Q: The target is a bacterial DUF190 domain-containing protein: MKPGLAKRLRIYLGESDHYQGQPLYHWIVKKARELGLAGATVYRGIEGFGATSRIHSARLLALSSDLPILVEIVDTEPYIEKILPFLQECLSGSLLTIEDVEALKYEEGASK

The starting binder is a nanobody, numbered sequentially along its chain: EVQLVESGGGLVQPGGSLRLSCAASGRTISTYTMGWFRQAPGKGRELVASITGSSGSTYYPDSVEGRFTISRDNAKRMVYLQMNSLRAEDTAVYYCAAVRSRLSGGLSNYWGQGTQVTVSS

The two are predicted to dock like this:
């Protein structure tokens, strides 16, 4: 069995980021589903900082819980390319990383 | 670095057609996903067509499906948007855009300056 070549896209956001009246991480998940990507996972960080160097932490209740959010998508390169224009539309200064990964064989590969 | 310049906008009657062109300069665009966005006054910007670099797969939202067609000519560094059966609600500034992911993180993305399309009787 040959391992499948895939890309892992990670999008680093804030919990309070919004786009078109909804949380940005949720908007991205919905768009990925609409475009037929294999899946998307949202992780909530317990602490972090970004371009402002301001620390965001669940331990700072007085600062509201604008926690770090990571959206992760693993799919083939053509499918990752489908979502990129939407990220271009909705992101402003967010860190993205993309990596080559070896993925286990998809049982649902025929649907792509 | 990529620079994008749109052309072909103008005034057209409902039911008419326009073809927008986007000329890219700098590096080749063959690996970029290219797109056309539009923004009407008082509204947010929306994607109306895209074409991927790897496979040439296209995307259109329901509002333009069947009426708009994106194409690219990598050798000429051109991207086109054929707009048919135009309606008043298609009135907007149309922007050409290019995007790909970067190994160093983030998006490598570029926007044109826009070309006005006005659909009115």
């Amino acid at each position: 069995m040959k391992p499948g070549l895939a890309k892992r896209l990670r999008i680093y956001l804030g919990e309070s980021d919004h786009y078109q009246g909804q949380p940005l991480y949720h908007w991205i998940v919905k768009k990925a589903r609409e475009l037929g990507l294999a899946g998307a996972t949202v992780y909530r960080g317990i602490e972090g900082f970004g371009a402002t160097s301001r620390i965001h932490s669940a331990r700072l209740l007085a600062l509201s819980s604008d926690l770090p959010i990571l959206v992760e998508i693993v799919d083939t390169e053509p499918y990752i390319e489908k979502i990129l224009p939407f990220l271009q539309e909705c992101l402003s200064g967010s860190l993205l990383t993309i990596e080559d990964v070896e993925a286990l064989k998809y049982e649902e590969g025929a649907s792509k | 670095e990529v620079q994008l310049v749109e052309s072909g906008g103008g005034l057209v009657q409902p039911g008419g057609s326009l073809r927008l062109s986007c000329a890219a300069s700098g590096r080749t665009i063959s690996t970029y996903t290219m797109g056309w966005f539009r923004q009407a006054p008082g509204k947010g910007r929306e994607l109306v067509a895209s074409i991927t670099g790897s496979s040439g797969s296209t995307y259109y939202p329901d509002s333009v499906e069947g009426r708009f067609t994106i194409s690219r000519d990598n050798a000429k560094r051109m991207v086109y948007l054929q707009m048919n059966s135009l309606r008043a609600e298609d009135t907007a500034v149309y922007y050409c855009a290019a995007v790909r992911s970067r190994l160093s993180g983030g998006l490598s993305n570029y926007w044109g300056q826009g070309t006005q399309v006005t659909v009115s009787s």

How does it sit?

A: Mostly against a target helix. The binder's CDR2 meets target Glu81 and Phe86, its framework covers target Pro85, and its CDR3 reaches from target Gln88 to the strand residues Leu96 and Ile98. All structures and outcomes here are computed, with no experimental check.

Q: Is a mutant with asparagine in place of Thr33, leucine in place of Arg102 and serine in place of Gly106 likely to gain or lose affinity?

A: Likely to lose a great deal, and no reliable pose emerges. In the parent, the best design so far, Thr33 in CDR1 rests on target Pro85. In CDR3, Gly106 pairs backbones with target Leu96, while Arg102 has no steady partner. No single swap can be blamed.

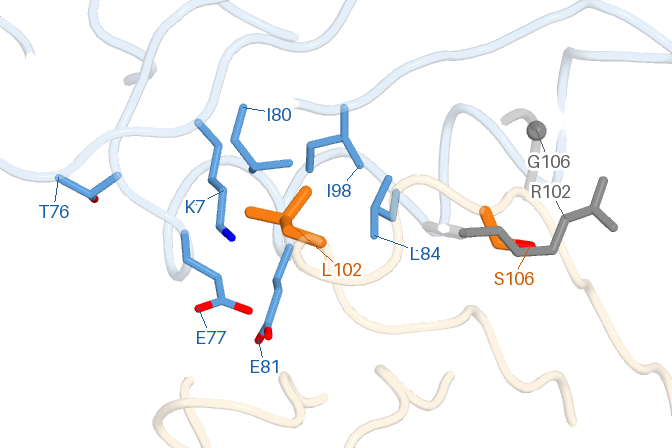
Leucine for Arg102 and serine for Gly106, overlaid on the parent's pose near target Glu81, Leu84 and Ile98, with old side chains gray, new ones orange and target residues blue. In every panel, a dashed line is a polar contact in that particular model; a bond that most other predictions lack is treated as absent in the text.

Q: Would leucine in place of Tyr110 make the binder better?

A: Probably not; it looks far worse. This CDR3 tyrosine hydrogen-bonds to target Gln88 through its backbone, and the mutant's placement is uncertain. Leucine has the same backbone, so the tyrosine ring may help shape the loop.

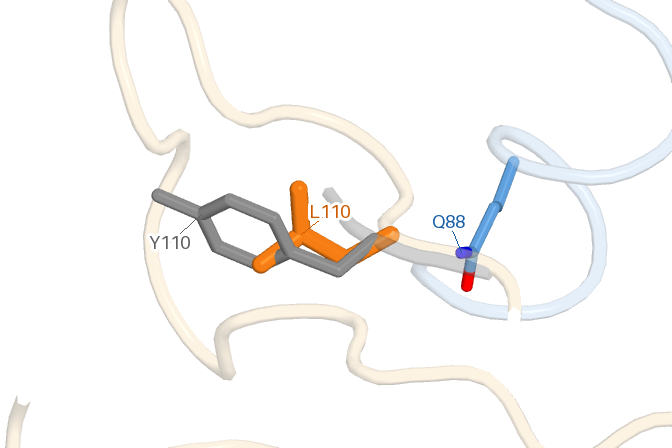
Leucine for Tyr110, overlaid on the parent's pose beside target Gln88.

Q: With phenylalanine in place of Ser101, how would the binder fare?

A: Likely worse than the parent. Ser101 in CDR3 lies against target Ile98, and the mutant finds no dependable pose. Although that neighbor is nonpolar, a rigid ring may be the wrong shape.

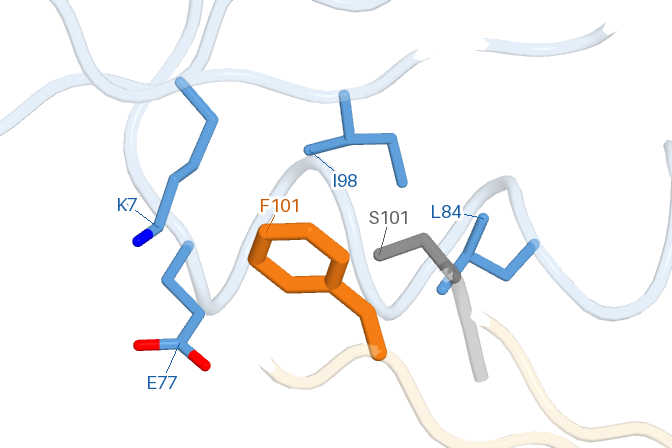
Phenylalanine for Ser101, near target Leu84 and Ile98.

Q: Does leucine in place of Ser54 weaken binding?

A: Yes, it is predicted to, and the pose becomes doubtful. Ser54 in CDR2 hydrogen-bonds to target Glu81 through both backbone and hydroxyl. Leucine's side chain has no donor to offer that carboxylate.

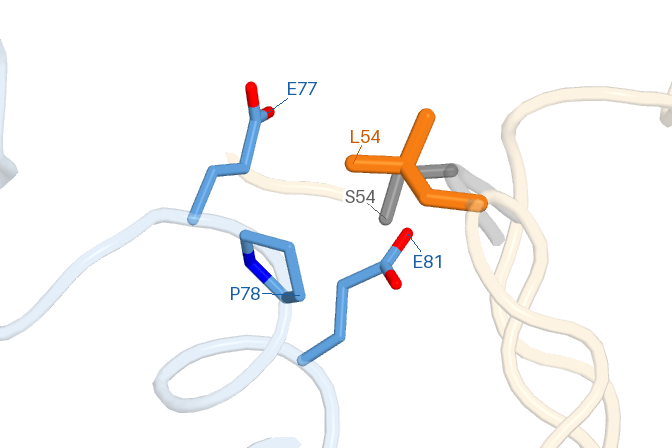
Leucine for Ser54, near target Glu77, Pro78 and Glu81.

Q: With asparagine in place of Ser54, glutamine in place of Ser55 and tryptophan in place of Tyr59, does it hold on as well?

A: No, it is expected to hold less well, with no clear pose. These CDR2 swaps alter Ser54, which bonds to target Glu81, and Tyr59, which lies on target Leu35 and Phe86. Ser55 has no lasting contact. This mutant cannot separate their effects.

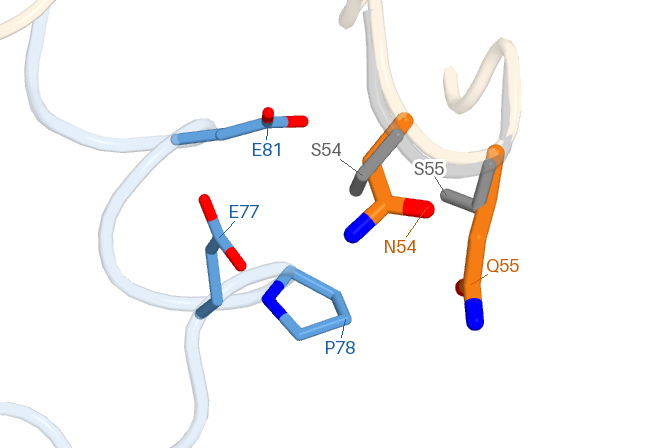
Asparagine for Ser54 and glutamine for Ser55, near target Glu77, Pro78 and Glu81.

Q: What's the verdict on tryptophan in place of Tyr110?

A: Unfavorable: weaker predicted binding and an uncertain pose. The loss is milder than with leucine, so an aromatic ring may partly preserve the backbone geometry that reaches target Gln88.

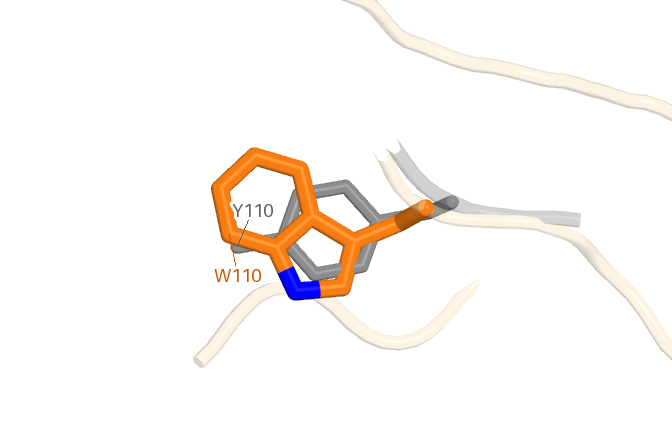
Tryptophan for Tyr110, with no target residue near enough to draw.

Q: Is lysine in place of Thr33 likely to gain or lose affinity?

A: Likely to lose heavily, with no trustworthy placement. The compact threonine sits on target Pro85, where a long, charged chain may not fit, even with target Glu81 nearby.

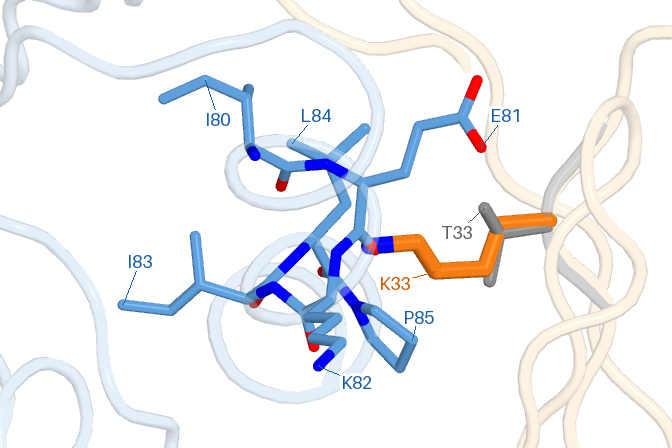
Lysine for Thr33, overlaid on the parent's pose near target Glu81, Lys82 and Pro85.

Q: Would leucine in place of Ser55 improve the binder?

A: Probably not; it looks much worse, and its pose is unresolved. Ser55 has no steady target partner, so contacts don't explain the loss.

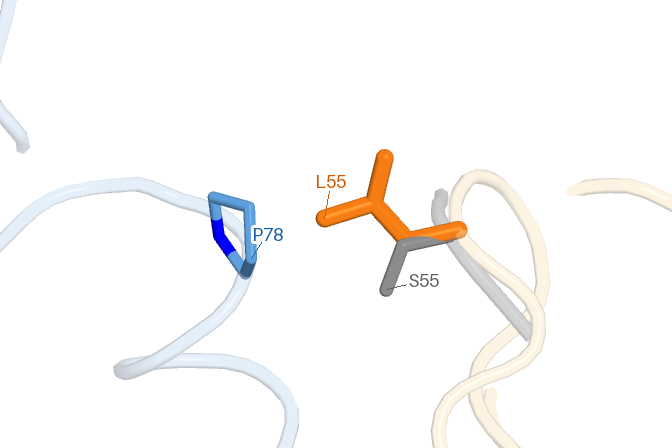
Leucine for Ser55, overlaid on the parent's pose near target Pro78.

Q: How would a mutant with leucine in place of Arg100 fare?

A: Likely far worse than the parent, without a dependable pose. Arg100 in CDR3 only grazes target Leu84, which hardly accounts for this. It may support the loop itself.

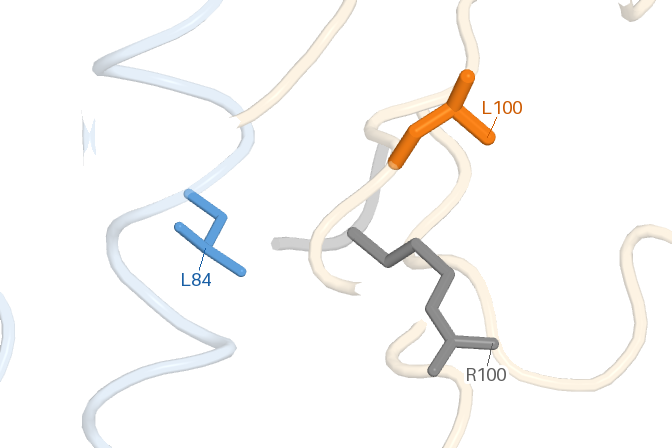
Leucine for Arg100, beside target Leu84.

Q: Does tryptophan in place of Tyr59, on its own, weaken binding?

A: Not weaker, just about equivalent in the prediction. Either ring covers target Leu35 and Phe86, so the parent stays. The earlier loss involving this swap therefore more likely came from Asn54, Gln55 or the combination.

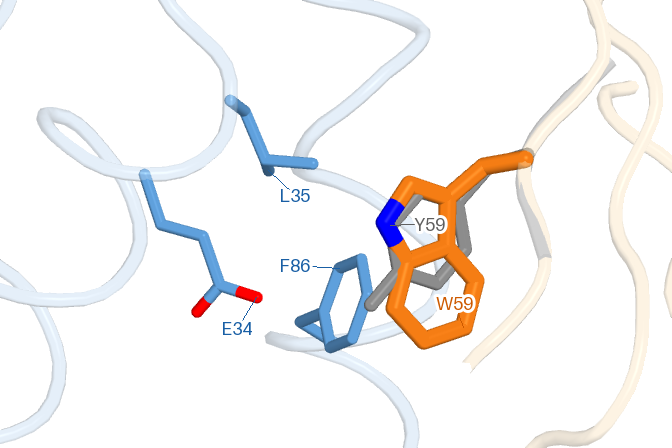
Tryptophan for Tyr59, near target Glu34, Leu35 and Phe86.

Q: With serine in place of Ala98, phenylalanine in place of Val99 and leucine in place of Asn109, does it hold on as well?

A: No, its predicted hold is far weaker and its placement unclear. In the parent, all these CDR3 residues meet target Gln88, Ala98 through a backbone hydrogen bond. Val99 also nestles against target Leu84 and Pro85. Crowding is plausible, but no swap is isolated.

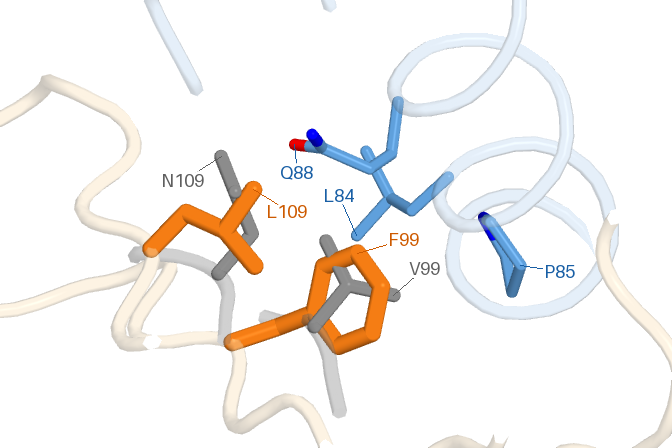
Phenylalanine for Val99 and leucine for Asn109, near target Leu84, Pro85 and Gln88.

Q: What's the verdict on asparagine in place of Ser54, leucine in place of Tyr59 and phenylalanine in place of Leu107?

A: Unfavorable: much weaker predicted binding, with no settled pose. The swaps remove the hydroxyl facing target Glu81 and the ring on target Leu35 and Phe86, and enlarge the CDR3 residue touching target Leu84 and Leu96. Any could contribute.

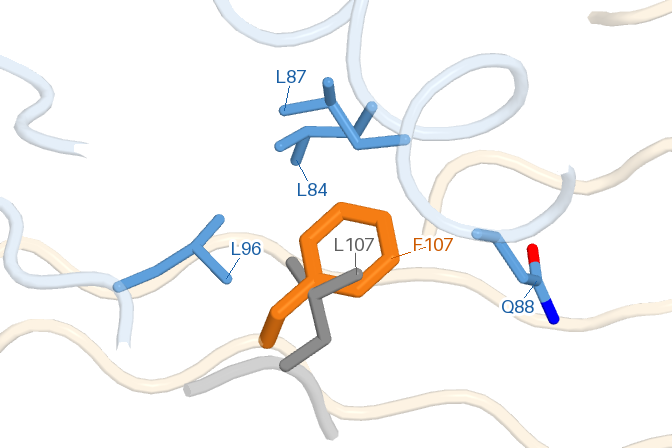
Phenylalanine for Leu107, overlaid on the parent's pose near target Leu84, Leu87 and Leu96.

Q: Is isoleucine in place of Ser101 likely to gain or lose affinity?

A: Likely to gain substantially, and this mutant becomes the parent. Isoleucine keeps serine's contact with target Ile98 and adds target Leu84. Its branched chain seems to fill a nonpolar space that serine underfills and phenylalanine fits poorly. Elsewhere, the binder's framework Arg45 gains a salt bridge to target Glu89.

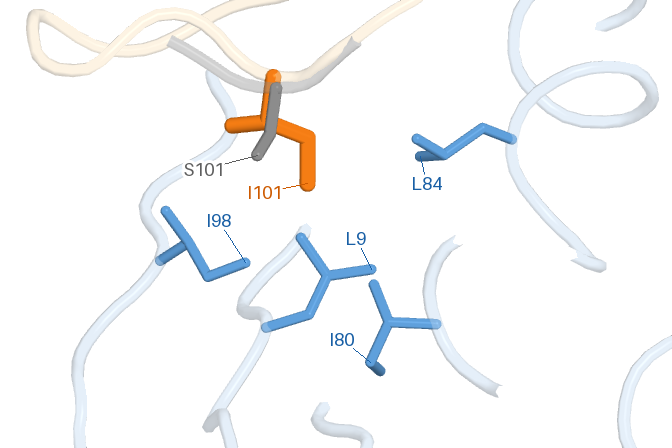
Isoleucine for Ser101, among target Leu9, Ile80, Leu84 and Ile98.

Q: Would alanine in place of Gly53, alanine in place of Leu103 and aspartate in place of Ser108 make the binder better?

A: Probably, yes, and all are carried into the new parent. In CDR2, Gly53 now only brushes target Glu81, whereas Ala53 makes a backbone hydrogen bond to it. Binder Thr33 also gains a bond to that glutamate. CDR3 positions 103 and 108 have no steady contact before or after. Alanine may steady CDR2, but the credit belongs to the set.

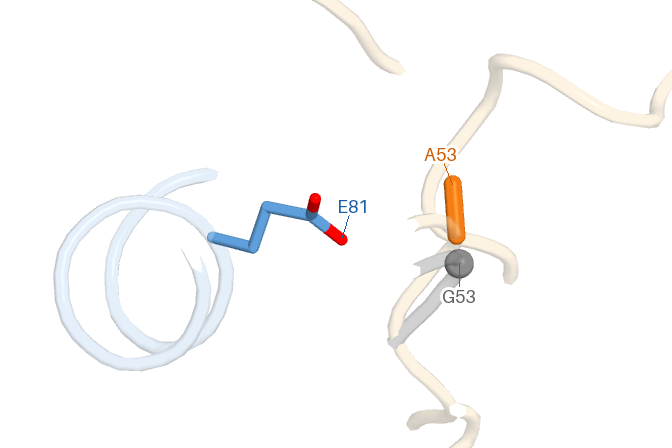
Alanine for Gly53, beside target Glu81.

Q: How would it fare with serine in place of each of Thr52, Ile101 and Gly106?

A: Likely far worse than the parent. Ser52 in CDR2 still touches target Glu81, but Thr33's bond to it goes. Ser101 keeps target Ile98 and loses Leu84. Ser106 only skims target Ser94 and Leu96, and the backbone pairing shifts to binder Gly105. Undoing the isoleucine probably matters, though the other swaps may too.

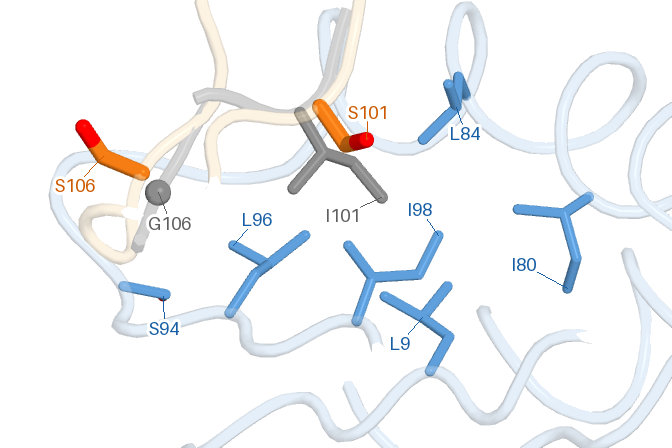
Serine for Ile101 and Gly106, near target Leu84, Ser94, Leu96 and Ile98.

Q: Do tryptophan in place of Thr52, lysine in place of Ala98 and phenylalanine in place of Leu107 weaken binding?

A: Yes, greatly by prediction, leaving no credible pose. In the parent, Thr52 touches target Glu81, Ala98 bonds to target Gln88, and Leu107 lies on target Leu87 and Leu96. Every swap adds bulk, so crowding somewhere is a reasonable guess.

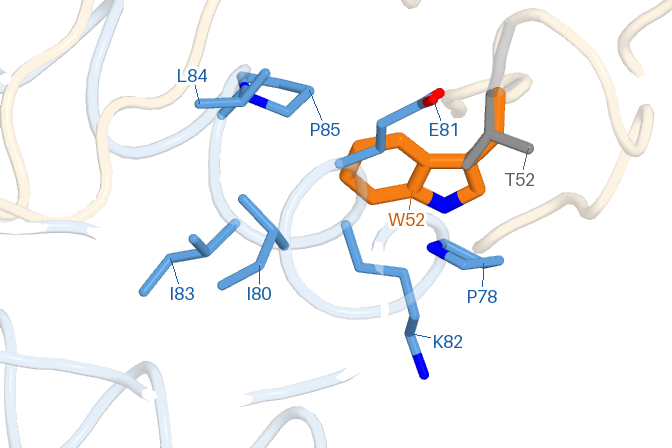
Tryptophan for Thr52, overlaid on the parent's pose near target Glu81, Lys82 and Pro85.

Q: With serine in place of Thr52, glycine in place of Ser104 and aspartate in place of Asn109, does it hold on as well?

A: No, it is expected to hold far less well, and its pose is in doubt. Thr52 loses a methyl beside target Glu81, and position 109 turns negative beside target Gln88. Ser104 has no steady contact, though glycine could loosen CDR3. The cause stays unassigned.

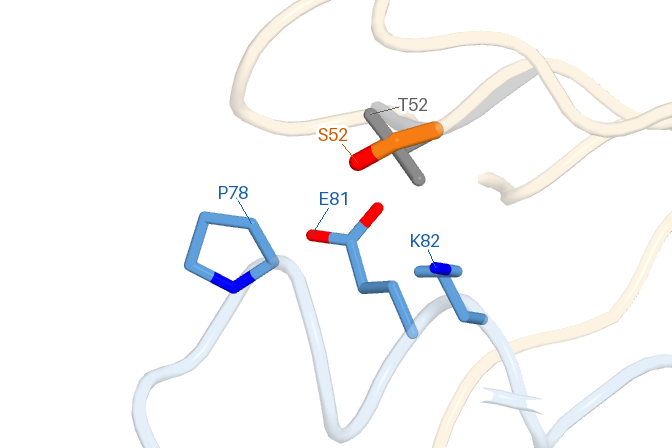
Serine for Thr52, overlaid on the parent's pose near target Pro78, Glu81 and Lys82.

Q: What's the verdict on aspartate in place of Ser54?

A: Unfavorable: weaker predicted binding. The backbone bond to target Glu81 survives, but the hydroxyl's bond and a contact with target Glu77 go, and like charges now sit close together. Binder Ser50 picks up target Pro85, while Arg45 loses its salt bridge. As with leucine, a small donor seems to be missed.

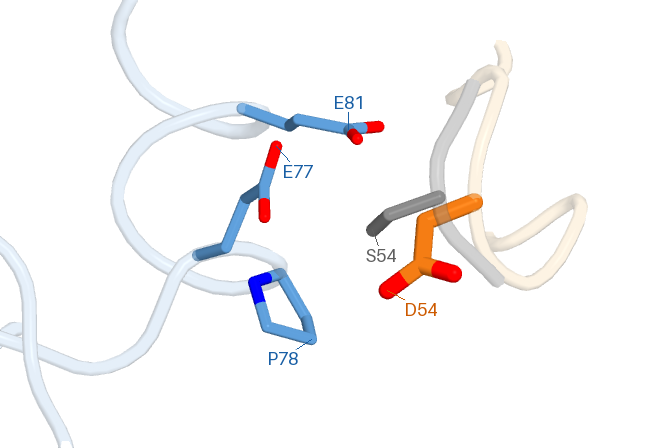
Aspartate for Ser54, near target Glu77, Pro78 and Glu81.

Q: Which design comes out best?

A: The parent carrying Ala53, Ile101, Ala103 and Asp108. It is predicted to bind far better than the start, with moderate confidence in its interface: EVQLVESGGGLVQPGGSLRLSCAASGRTISTYTMGWFRQAPGKGRELVASITASSGSTYYPDSVEGRFTISRDNAKRMVYLQMNSLRAEDTAVYYCAAVRIRASGGLDNYWGQGTQVTVSS

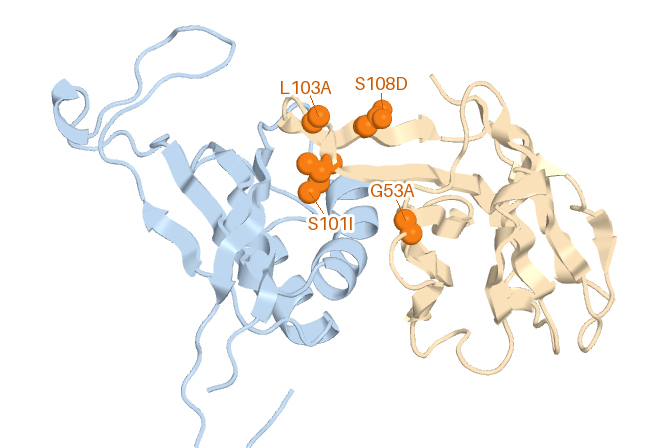
The final complex, with the target pale blue, the binder pale orange and side chains that differ from the start as orange spheres.

Q: What does this target want from a binder?

A: The predictions favor small hydrogen-bonding partners around target Glu81: Thr33, Ser54 and the backbone of Ala53. They favor aliphatic side chains on the target's nonpolar patch of Leu84, Leu87, Leu96 and Ile98, above all the binder's Ile101, alongside Val99 and Leu107. Tyrosine or tryptophan at binder position 59 covers target Leu35 and Phe86.

The best model also has the backbones of binder Ala98 and Tyr110 bonding to target Gln88, binder Gly106 pairing with target Leu96, and binder Arg45 bridging to target Glu89.

On the binder, the predictions argue against lysine at 33, leucine or a negative charge at 54, and phenylalanine at 101. They also discourage treating Ser55, Arg100 and Tyr110 as free positions, although those side chains do little directly at the interface.